# Side-chain edits in a nanobody against a bacterial cytoplasmic protein

The starting design was a nanobody (VHH) that could not be placed reliably on its target, a cytoplasmic protein from bacteria. All structures and binding outcomes described here were computed rather than measured.

Target sequence: MSECFRVRVECYAGYRGEEAPRRFTLGEKSTEVEEVLDRWLAPDHRYFKVRDPEGATYIMRQDVESQSWELILYDDGNA

Starting nanobody: DVQLVESGGGLVQPGGSLRLSCAASGFTLSRVVMGWFRQAPGKEREFIGAILGSRGITYYAVSEKGRFTISRDNSKNTLYLQMNSLRPEDTAVYYCAANPGGLVSSAESAFDYWGQGTLVTVSS

The predicted pose of the binder on its target:
Amino acid sequence: MSECFRVRVECYAGYRGEEAPRRFTLGEKSTEVEEVLDRWLAPDHRYFKVRDPEGATYIMRQDVESQSWELILYDDGNA
Amino acid sequence: DVQLVESGGGLVQPGGSLRLSCAASGFTLSRVVMGWFRQAPGKEREFIGAILGSRGITYYAVSEKGRFTISRDNSKNTLYLQMNSLRPEDTAVYYCAANPGGLVSSAESAFDYWGQGTLVTVSS
Repeated sequence: MSECFRVRVECYAGYRGEEAPRRFTLGEKSTEVEEVLDRWLAPDHRYFKVRDPEGATYIMRQDVESQSWELILYDDGNA
Repeated sequence: DVQLVESGGGLVQPGGSLRLSCAASGFTLSRVVMGWFRQAPGKEREFIGAILGSRGITYYAVSEKGRFTISRDNSKNTLYLQMNSLRPEDTAVYYCAANPGGLVSSAESAFDYWGQGTLVTVSS
């Protein structure tokens, strides 16, 4: 059983209290979310694909029950 | 061809410091997830930490307790592990590993390429 990288996520209170990531911290580095590119919901997780100001993309998921967040995919964005 | 070669291991006294190197060839290490692992005698291989892509984001296992620092020198295509305040329980073979696929995980199965390891012995 593998462990994903835990992240701390600060959300923006959006439409009708629906929250979306605005900043996340992996290790000691805090990264601003420039754009939420995609989101999707599963019964047990909420998924967010986001882009940072420098073009890297991240897929993060939140466990609905525990509310903890994980980084599950990182794409550097450029060669 | 992809190759990772660790170096810098050796005998060190408790409280000492050591810097391990991992020279990479066949790929650009700053474009992938690079990790450090160790395996003590009789134990499973243990994740130490990782450095992610060109952003250089570092992530450390909770048990590391801030004594170890991952860095790299992109001009030399080399990954480093700085180990401070060493203790006898840090005695292990230390491995660097590469995951070019973008999946972010501390599991050793997420890493496709491995070095042969370098032995660190902490003993008085």

Residues were numbered sequentially along each chain, not by an antibody scheme.

## I57W and S106K

Predicted affinity with I57W and S106K improved greatly over the start, making this variant the running best. The binder now adopted a defined pose. In CDR2, Trp57 lay against target Phe24, Leu26, Lys29, Ser30, Thr31 and Tyr58 and hydrogen-bonded to Tyr58, a role suited to a broad indole ring with a polar NH. In CDR3, Lys106 rested on target Glu3 and Phe5 and paired its backbone with that of Glu3. This variant alone could not divide the credit.

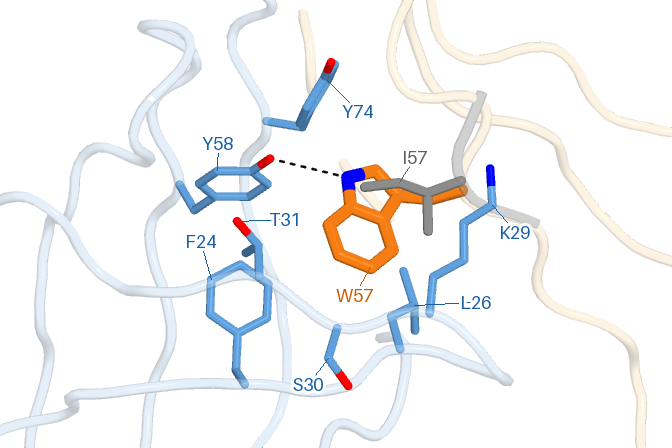
I57W, with the old side chain in gray, the new one in orange and target residues, including Phe24, Leu26 and Tyr58, in blue. These views use one predicted model apiece and draw its polar contacts as dashes; the description keeps to bonds found in a majority of the models.

## L52Q

Carrying L52Q, the binder was predicted to bind far worse than the running best. Its Leu52 had nestled against target Phe5 and Tyr74, whereas glutamine left no reliable pose. A polar amide was probably a poor partner for these aromatic rings.

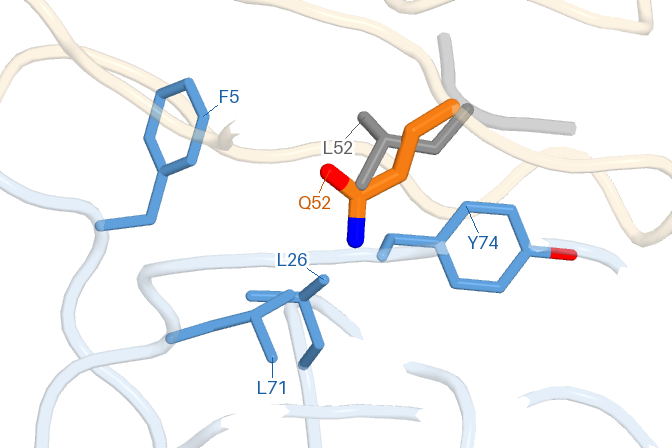
L52Q beside target Phe5, Leu26, Leu71 and Tyr74.

## S54T, T58I and G102T

For the S54T, T58I and G102T variant, modelled binding improved, and all three edits were carried forward. Binder Thr54 kept serine's hydrogen bonds to target Asp76 and added packing there, although the bond to Asn78 was lost. Ile58, like the threonine before it, only grazed target Leu26 and Gly27.

Thr102 preserved glycine's backbone pairing with target Tyr74 and added contact along Leu73, Tyr74 and Asp75. Binder Arg55 also gained a backbone hydrogen bond to Tyr74, and Trp57 came to rest against the same residue. Threonine's branched side chain suits an extended backbone and may have fitted this target strand, but no edit was tested alone.

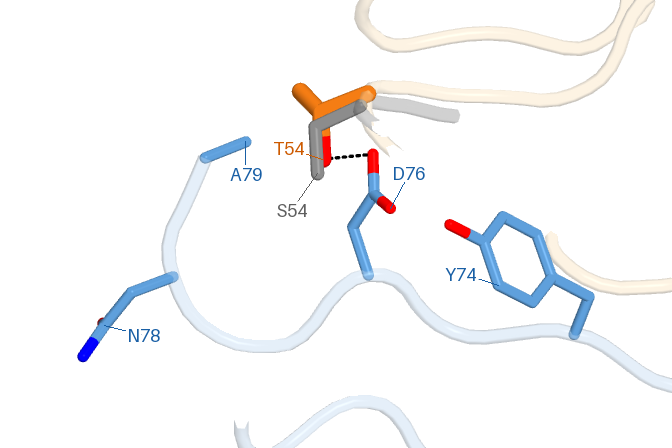
S54T near target Tyr74, Asp76 and Asn78.

## R55G and G56R

Computed affinity was severely compromised by R55G and G56R, which moved the arginine one place along CDR2. Arg55 had formed salt bridges with target Asp52 and Glu54 and backbone hydrogen bonds to Lys29 and Tyr74. Gly55 made no lasting contact. Arg56 took over the salt bridges and the Lys29 bond but not the Tyr74 contacts, and binder Thr54 lost its hold on target Asp76. Preserving the charge pairing was apparently insufficient.

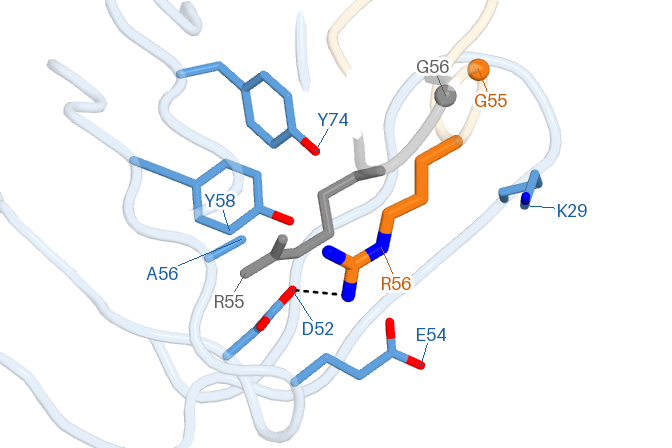
R55G and G56R near target Lys29, Asp52 and Glu54, with the old binder laid onto the new pose.

## R55H

With R55H, the binder was expected to bind worse than the running best. Histidine retained the backbone bonds to target Lys29 and Tyr74, but hydrogen bonds replaced the salt bridges to Asp52 and Glu54, and packing on Ala56 disappeared. This acidic patch seemed to prefer a long, positively charged side chain to a shorter, mostly neutral one.

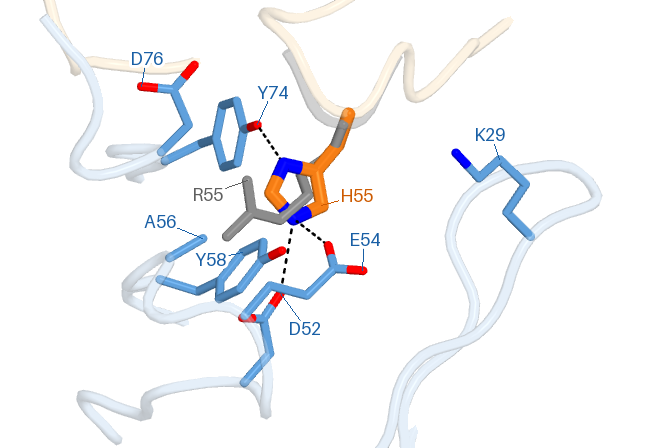
R55H beside target Asp52, Glu54 and Tyr74.

## W57I and T102Y

For the W57I and T102Y variant, predicted binding deteriorated sharply. Of tryptophan's target partners, Ile57 reached only Leu26 and Lys29, and the hydrogen bond to Tyr58 was gone. Binder Tyr102 kept the backbone pairing with target Tyr74 but no longer packed against it. Binder Arg55 also lost its bond to Tyr74, and Arg31 its contact with target Ala79. Both edits may have contributed.

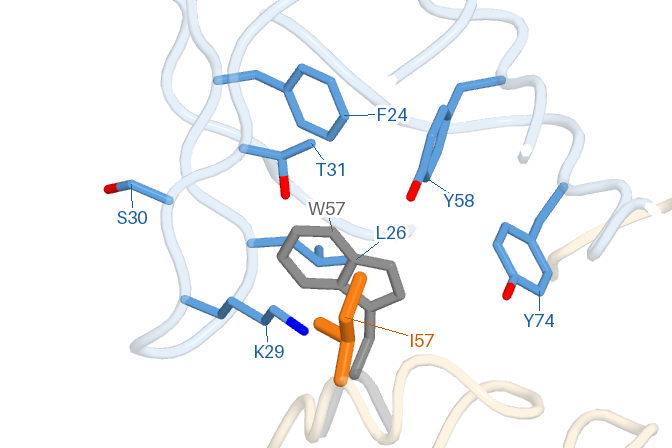
W57I among target Leu26, Lys29, Tyr58 and Tyr74.

## G53A, R55K and Y59R

Modelled affinity fell steeply with G53A, R55K and Y59R. No dependable pose remained. Previously, binder Gly53 had skimmed target Tyr74 and Asp76, Arg55 had engaged the acidic patch, and Tyr59 had covered target Phe5, Arg6 and Leu26. Crowding at 53, loss of the guanidinium group at 55 and repulsion between Arg59 and target Arg6 were all plausible, but could not be separated.

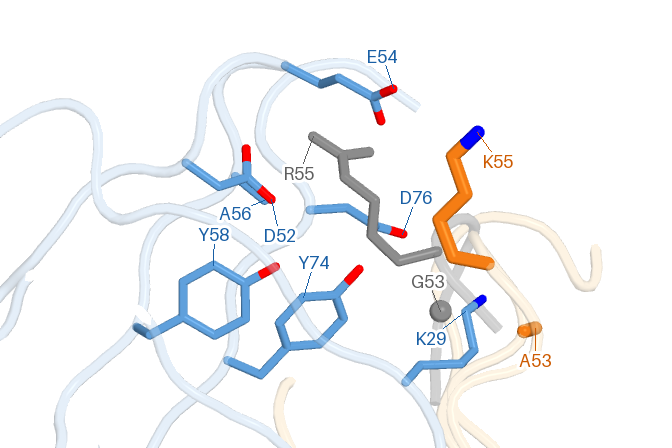
R55K and G53A near target Asp52, Glu54 and Tyr74, with the variant laid onto the earlier design's pose.

## R31N, R55L and T102V

Bearing R31N, R55L and T102V, the binder was predicted to bind much more weakly than the running best. Its placement became uncertain. Leucine could not reproduce the salt bridges of Arg55, a likely cost, although replacing Arg31 beside target Ala79 and Thr102 along the target's Tyr74 strand may also have mattered.

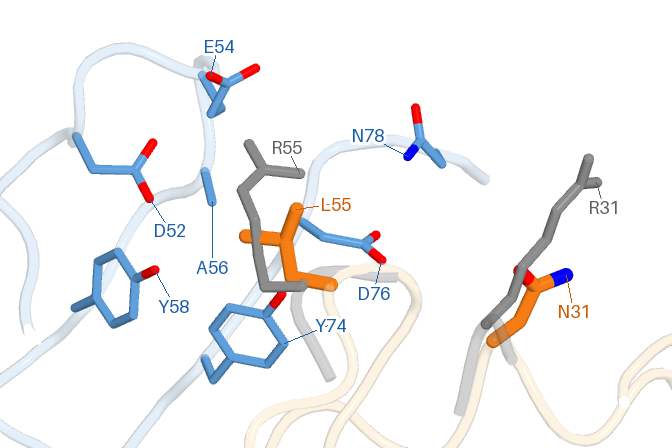
R55L and R31N with target Asp52, Glu54, Tyr74 and Asn78.

## W57I and T102L

For the W57I and T102L variant, computed binding weakened. Ile57 again met only target Leu26 and Lys29, while Leu102 kept the backbone bond to target Tyr74 without packing there. Binder Arg55 lost its bond to Tyr74, and Val104 its packing on target Phe5 and Tyr74. The penalty was smaller than with W57I and T102Y, suggesting that position 102 accommodated leucine more readily than tyrosine.

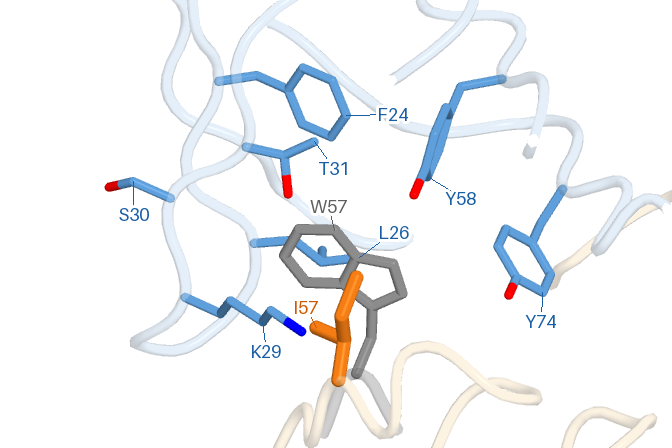
W57I beside target Phe24, Leu26, Lys29 and Tyr58.

## R31F, R55S and G56D

Predicted affinity was heavily compromised by R31F, R55S and G56D. The binder found no settled position. Serine removed the charge that had paired with target Asp52 and Glu54, and aspartate, replacing a glycine that had brushed target Lys29, may have been repelled by those acids. The effect of replacing Arg31 beside target Ala79 remained unresolved.

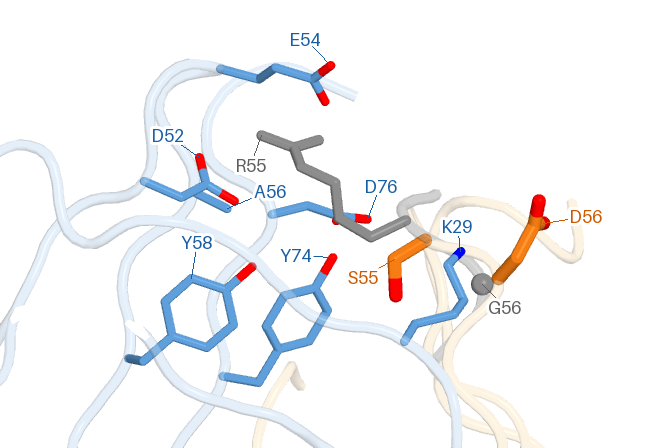
R55S and G56D near target Lys29, Asp52 and Glu54, with the variant laid onto the earlier design's pose.

## T54S, W57I and A107S

Carrying T54S, W57I and A107S, the binder was expected to bind worse than the running best. Ser54 retained the hydrogen bonds to target Asp76 but lost threonine's packing, and Ser107 scarcely reached target Glu3, on which alanine had rested. Ile57 showed its reduced footprint, and binder Arg55 lost its bond to target Tyr74. Thinner packing at any of these sites could have been responsible.

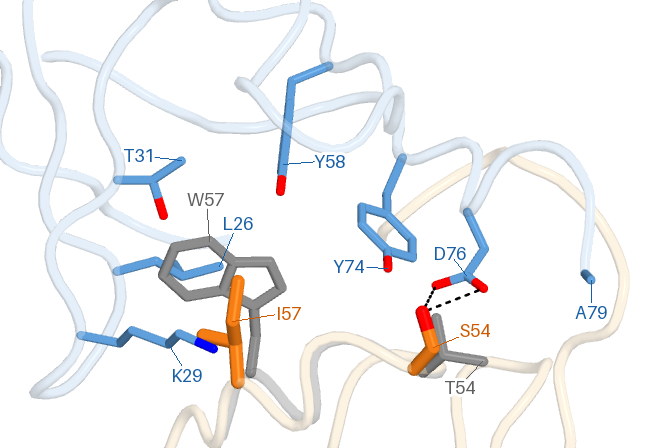
W57I and T54S with target Leu26, Lys29, Tyr58 and Asp76.

## W57I

With W57I alone, modelled binding deteriorated. Isoleucine kept target Leu26 and Lys29 but gave up Phe24, Ser30, Thr31, Tyr58 and Tyr74. Binder Arg55 lost its backbone bond to Tyr74, and Arg31 left target Ala79. This variant isolated the value of tryptophan: a smaller aliphatic group apparently could not span the surface, and it offered no hydrogen bond to Tyr58.

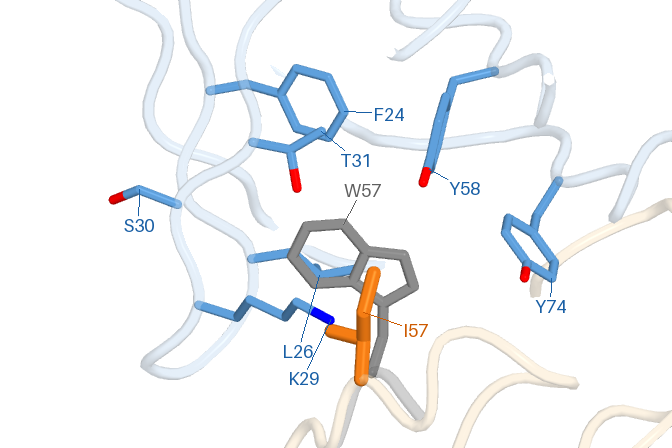
W57I among target Phe24, Leu26, Thr31 and Tyr58.

## A50G and G53N

Computed affinity dropped greatly with A50G and G53N. No trustworthy pose emerged. Glycine removed the methyl group that binder Ala50 had set against target Phe5, while asparagine added bulk where Gly53 had passed close to target Tyr74 and Asp76. Either change might have disturbed the seating of CDR2.

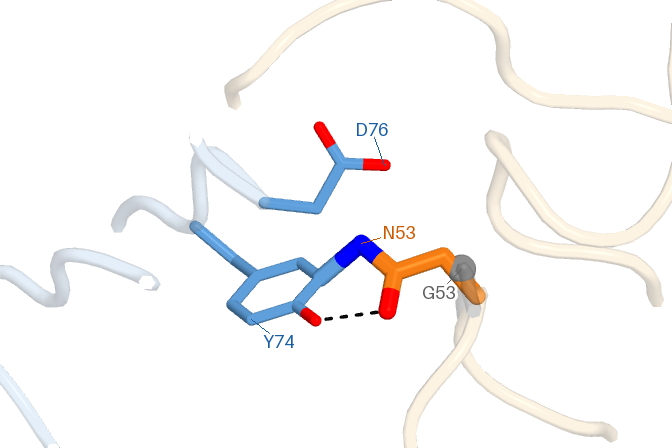
G53N beside target Tyr74 and Asp76.

## S30T, L103G and A107V

With S30T, L103G and A107V, the binder was predicted to bind less well than the running best. Positions 30 and 103 still made only glancing contact with target Asp76 and Ile72, respectively, and Val107 lay on target Glu3 as alanine had. The contacts did not explain the decline.

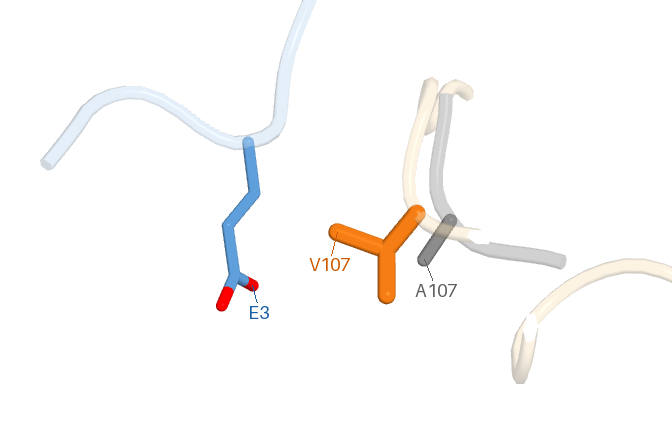
A107V beside target Glu3.

## A50K

For the A50K variant, expected binding deteriorated severely. Binder Ala50 had sat against target Phe5, and with lysine the complex could not be modelled with confidence. A long, charged side chain probably did not fit this close, nonpolar contact.

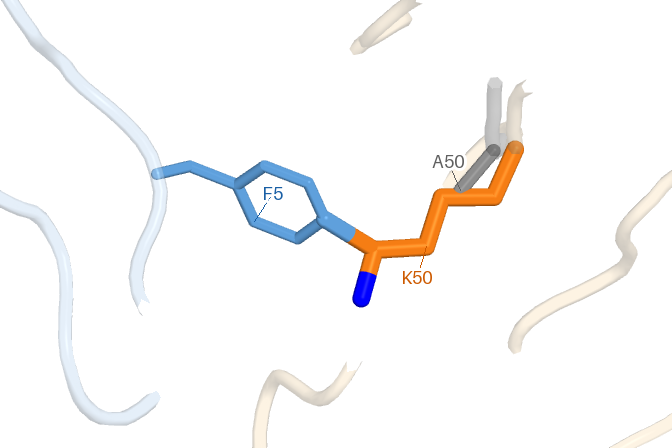
A50K beside target Phe5.

## V33S

Predicted affinity improved with V33S, which joined the running best. Neither valine nor serine at this CDR1 position touched the target consistently, and binder Arg31 lost its packing on target Ala79. The contacts therefore left the gain unexplained, although they suggested that the Arg31 contact was dispensable.

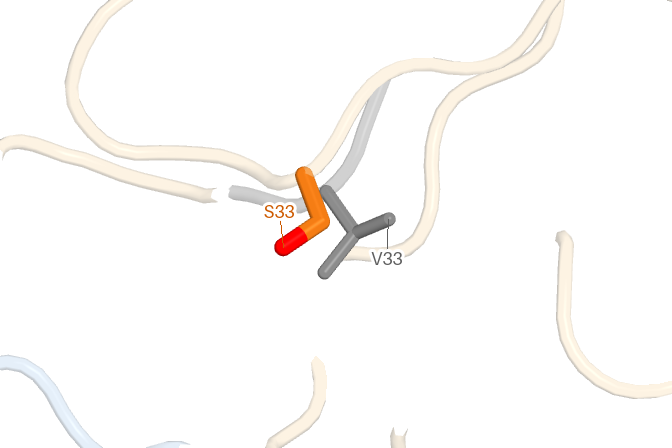
V33S, with no target residue close enough to be drawn.

## L52R

Carrying L52R, the binder was computed to bind far worse than the new running best. Leucine's fit against target Phe5 and Tyr74 gave way to an undetermined pose. As with glutamine, a polar group seemed unsuited to this aromatic site, here with added length and charge.

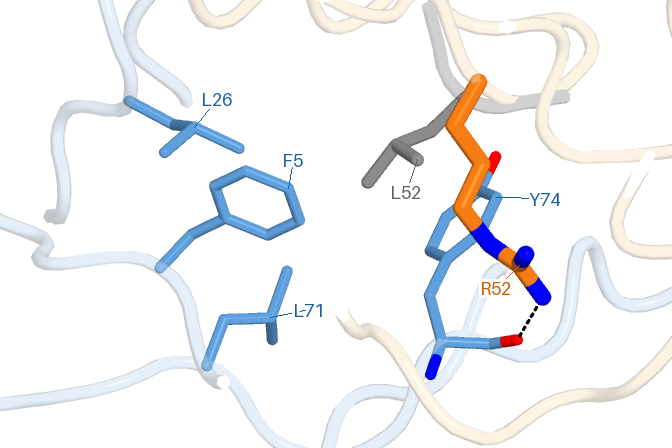
L52R near target Phe5, Leu26, Leu71 and Tyr74.

## W57I, N99L and K106E

For the W57I, N99L and K106E variant, modelled binding worsened greatly. Ile57 again retained only target Leu26 and Lys29, and position 99 made no stable contact before or after. Glu106 kept lysine's contacts but placed a negative charge near target Glu3, possibly adding to the cost of W57I. Binder Arg55 lost its backbone bonds to target Lys29 and Tyr74, and Val104 its packing on Tyr74. New hydrogen bonds from binder Tyr59 and Ser105 to the target backbone at Arg6 and Glu3 did not compensate.

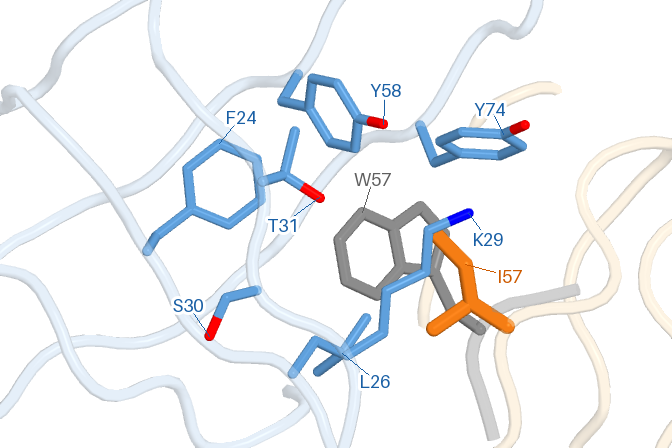
W57I with target Leu26, Lys29, Tyr58 and Tyr74.

## L52I and K106G

Predicted affinity was greatly reduced by L52I and K106G. Ile52 still met target Phe5 and Tyr74, but Gly106 lost the backbone bond to target Glu3 and only brushed Glu3 and Phe5. Binder Thr102 also parted from target Leu73. Flexible glycine may have loosened CDR3, although a cost from isoleucine's different branching could not be excluded.

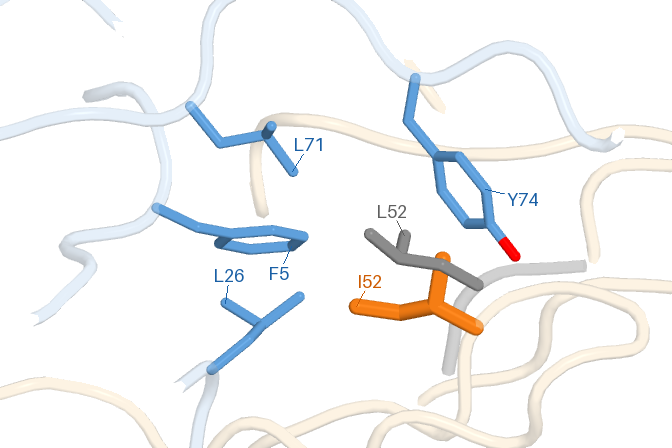
L52I beside target Phe5, Leu26, Leu71 and Tyr74.

## The final design and the target's preferences

The best design overall combined V33S, S54T, I57W, T58I, G102T and S106K. It had a confidently modelled interface and was predicted to bind far better than the start.

Final nanobody: DVQLVESGGGLVQPGGSLRLSCAASGFTLSRVSMGWFRQAPGKEREFIGAILGTRGWIYYAVSEKGRFTISRDNSKNTLYLQMNSLRPEDTAVYYCAANPGTLVSKAESAFDYWGQGTLVTVSS

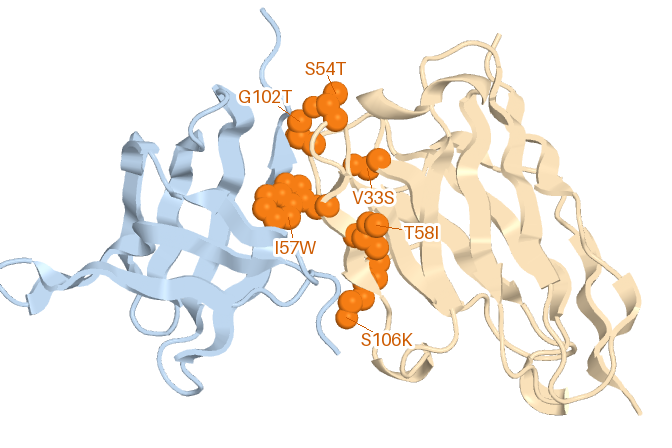
The final complex, with the target in pale blue, the binder in pale orange and side chains that differ from the start as orange spheres.

The predictions favored an interface carried by CDR2 and CDR3. Single edits gave the clearest preferences: tryptophan at 57 for the broad surface around target Leu26 and Tyr58, arginine at 55 for target Asp52 and Glu54, nonpolar leucine at 52 against target Phe5 and Tyr74, and small alanine at 50 against Phe5. Binder Phe47 and Tyr59 also bordered Phe5, while serine was preferred to valine at 33 without steady contact.

Evidence elsewhere came from combined edits. It favored threonine at 54 beside target Asp76, and a CDR3 in which compact Thr102, nonpolar Val104 and long, basic Lys106 paired their backbones with target Tyr74, Ile72 and Glu3, respectively. The predictions argued against shrinking Trp57, neutralizing or moving Arg55, and placing polar or charged groups at 50 or 52. More tentatively, they disfavored enlarging Gly53, an aromatic ring at 102, and glycine or an acid at 106.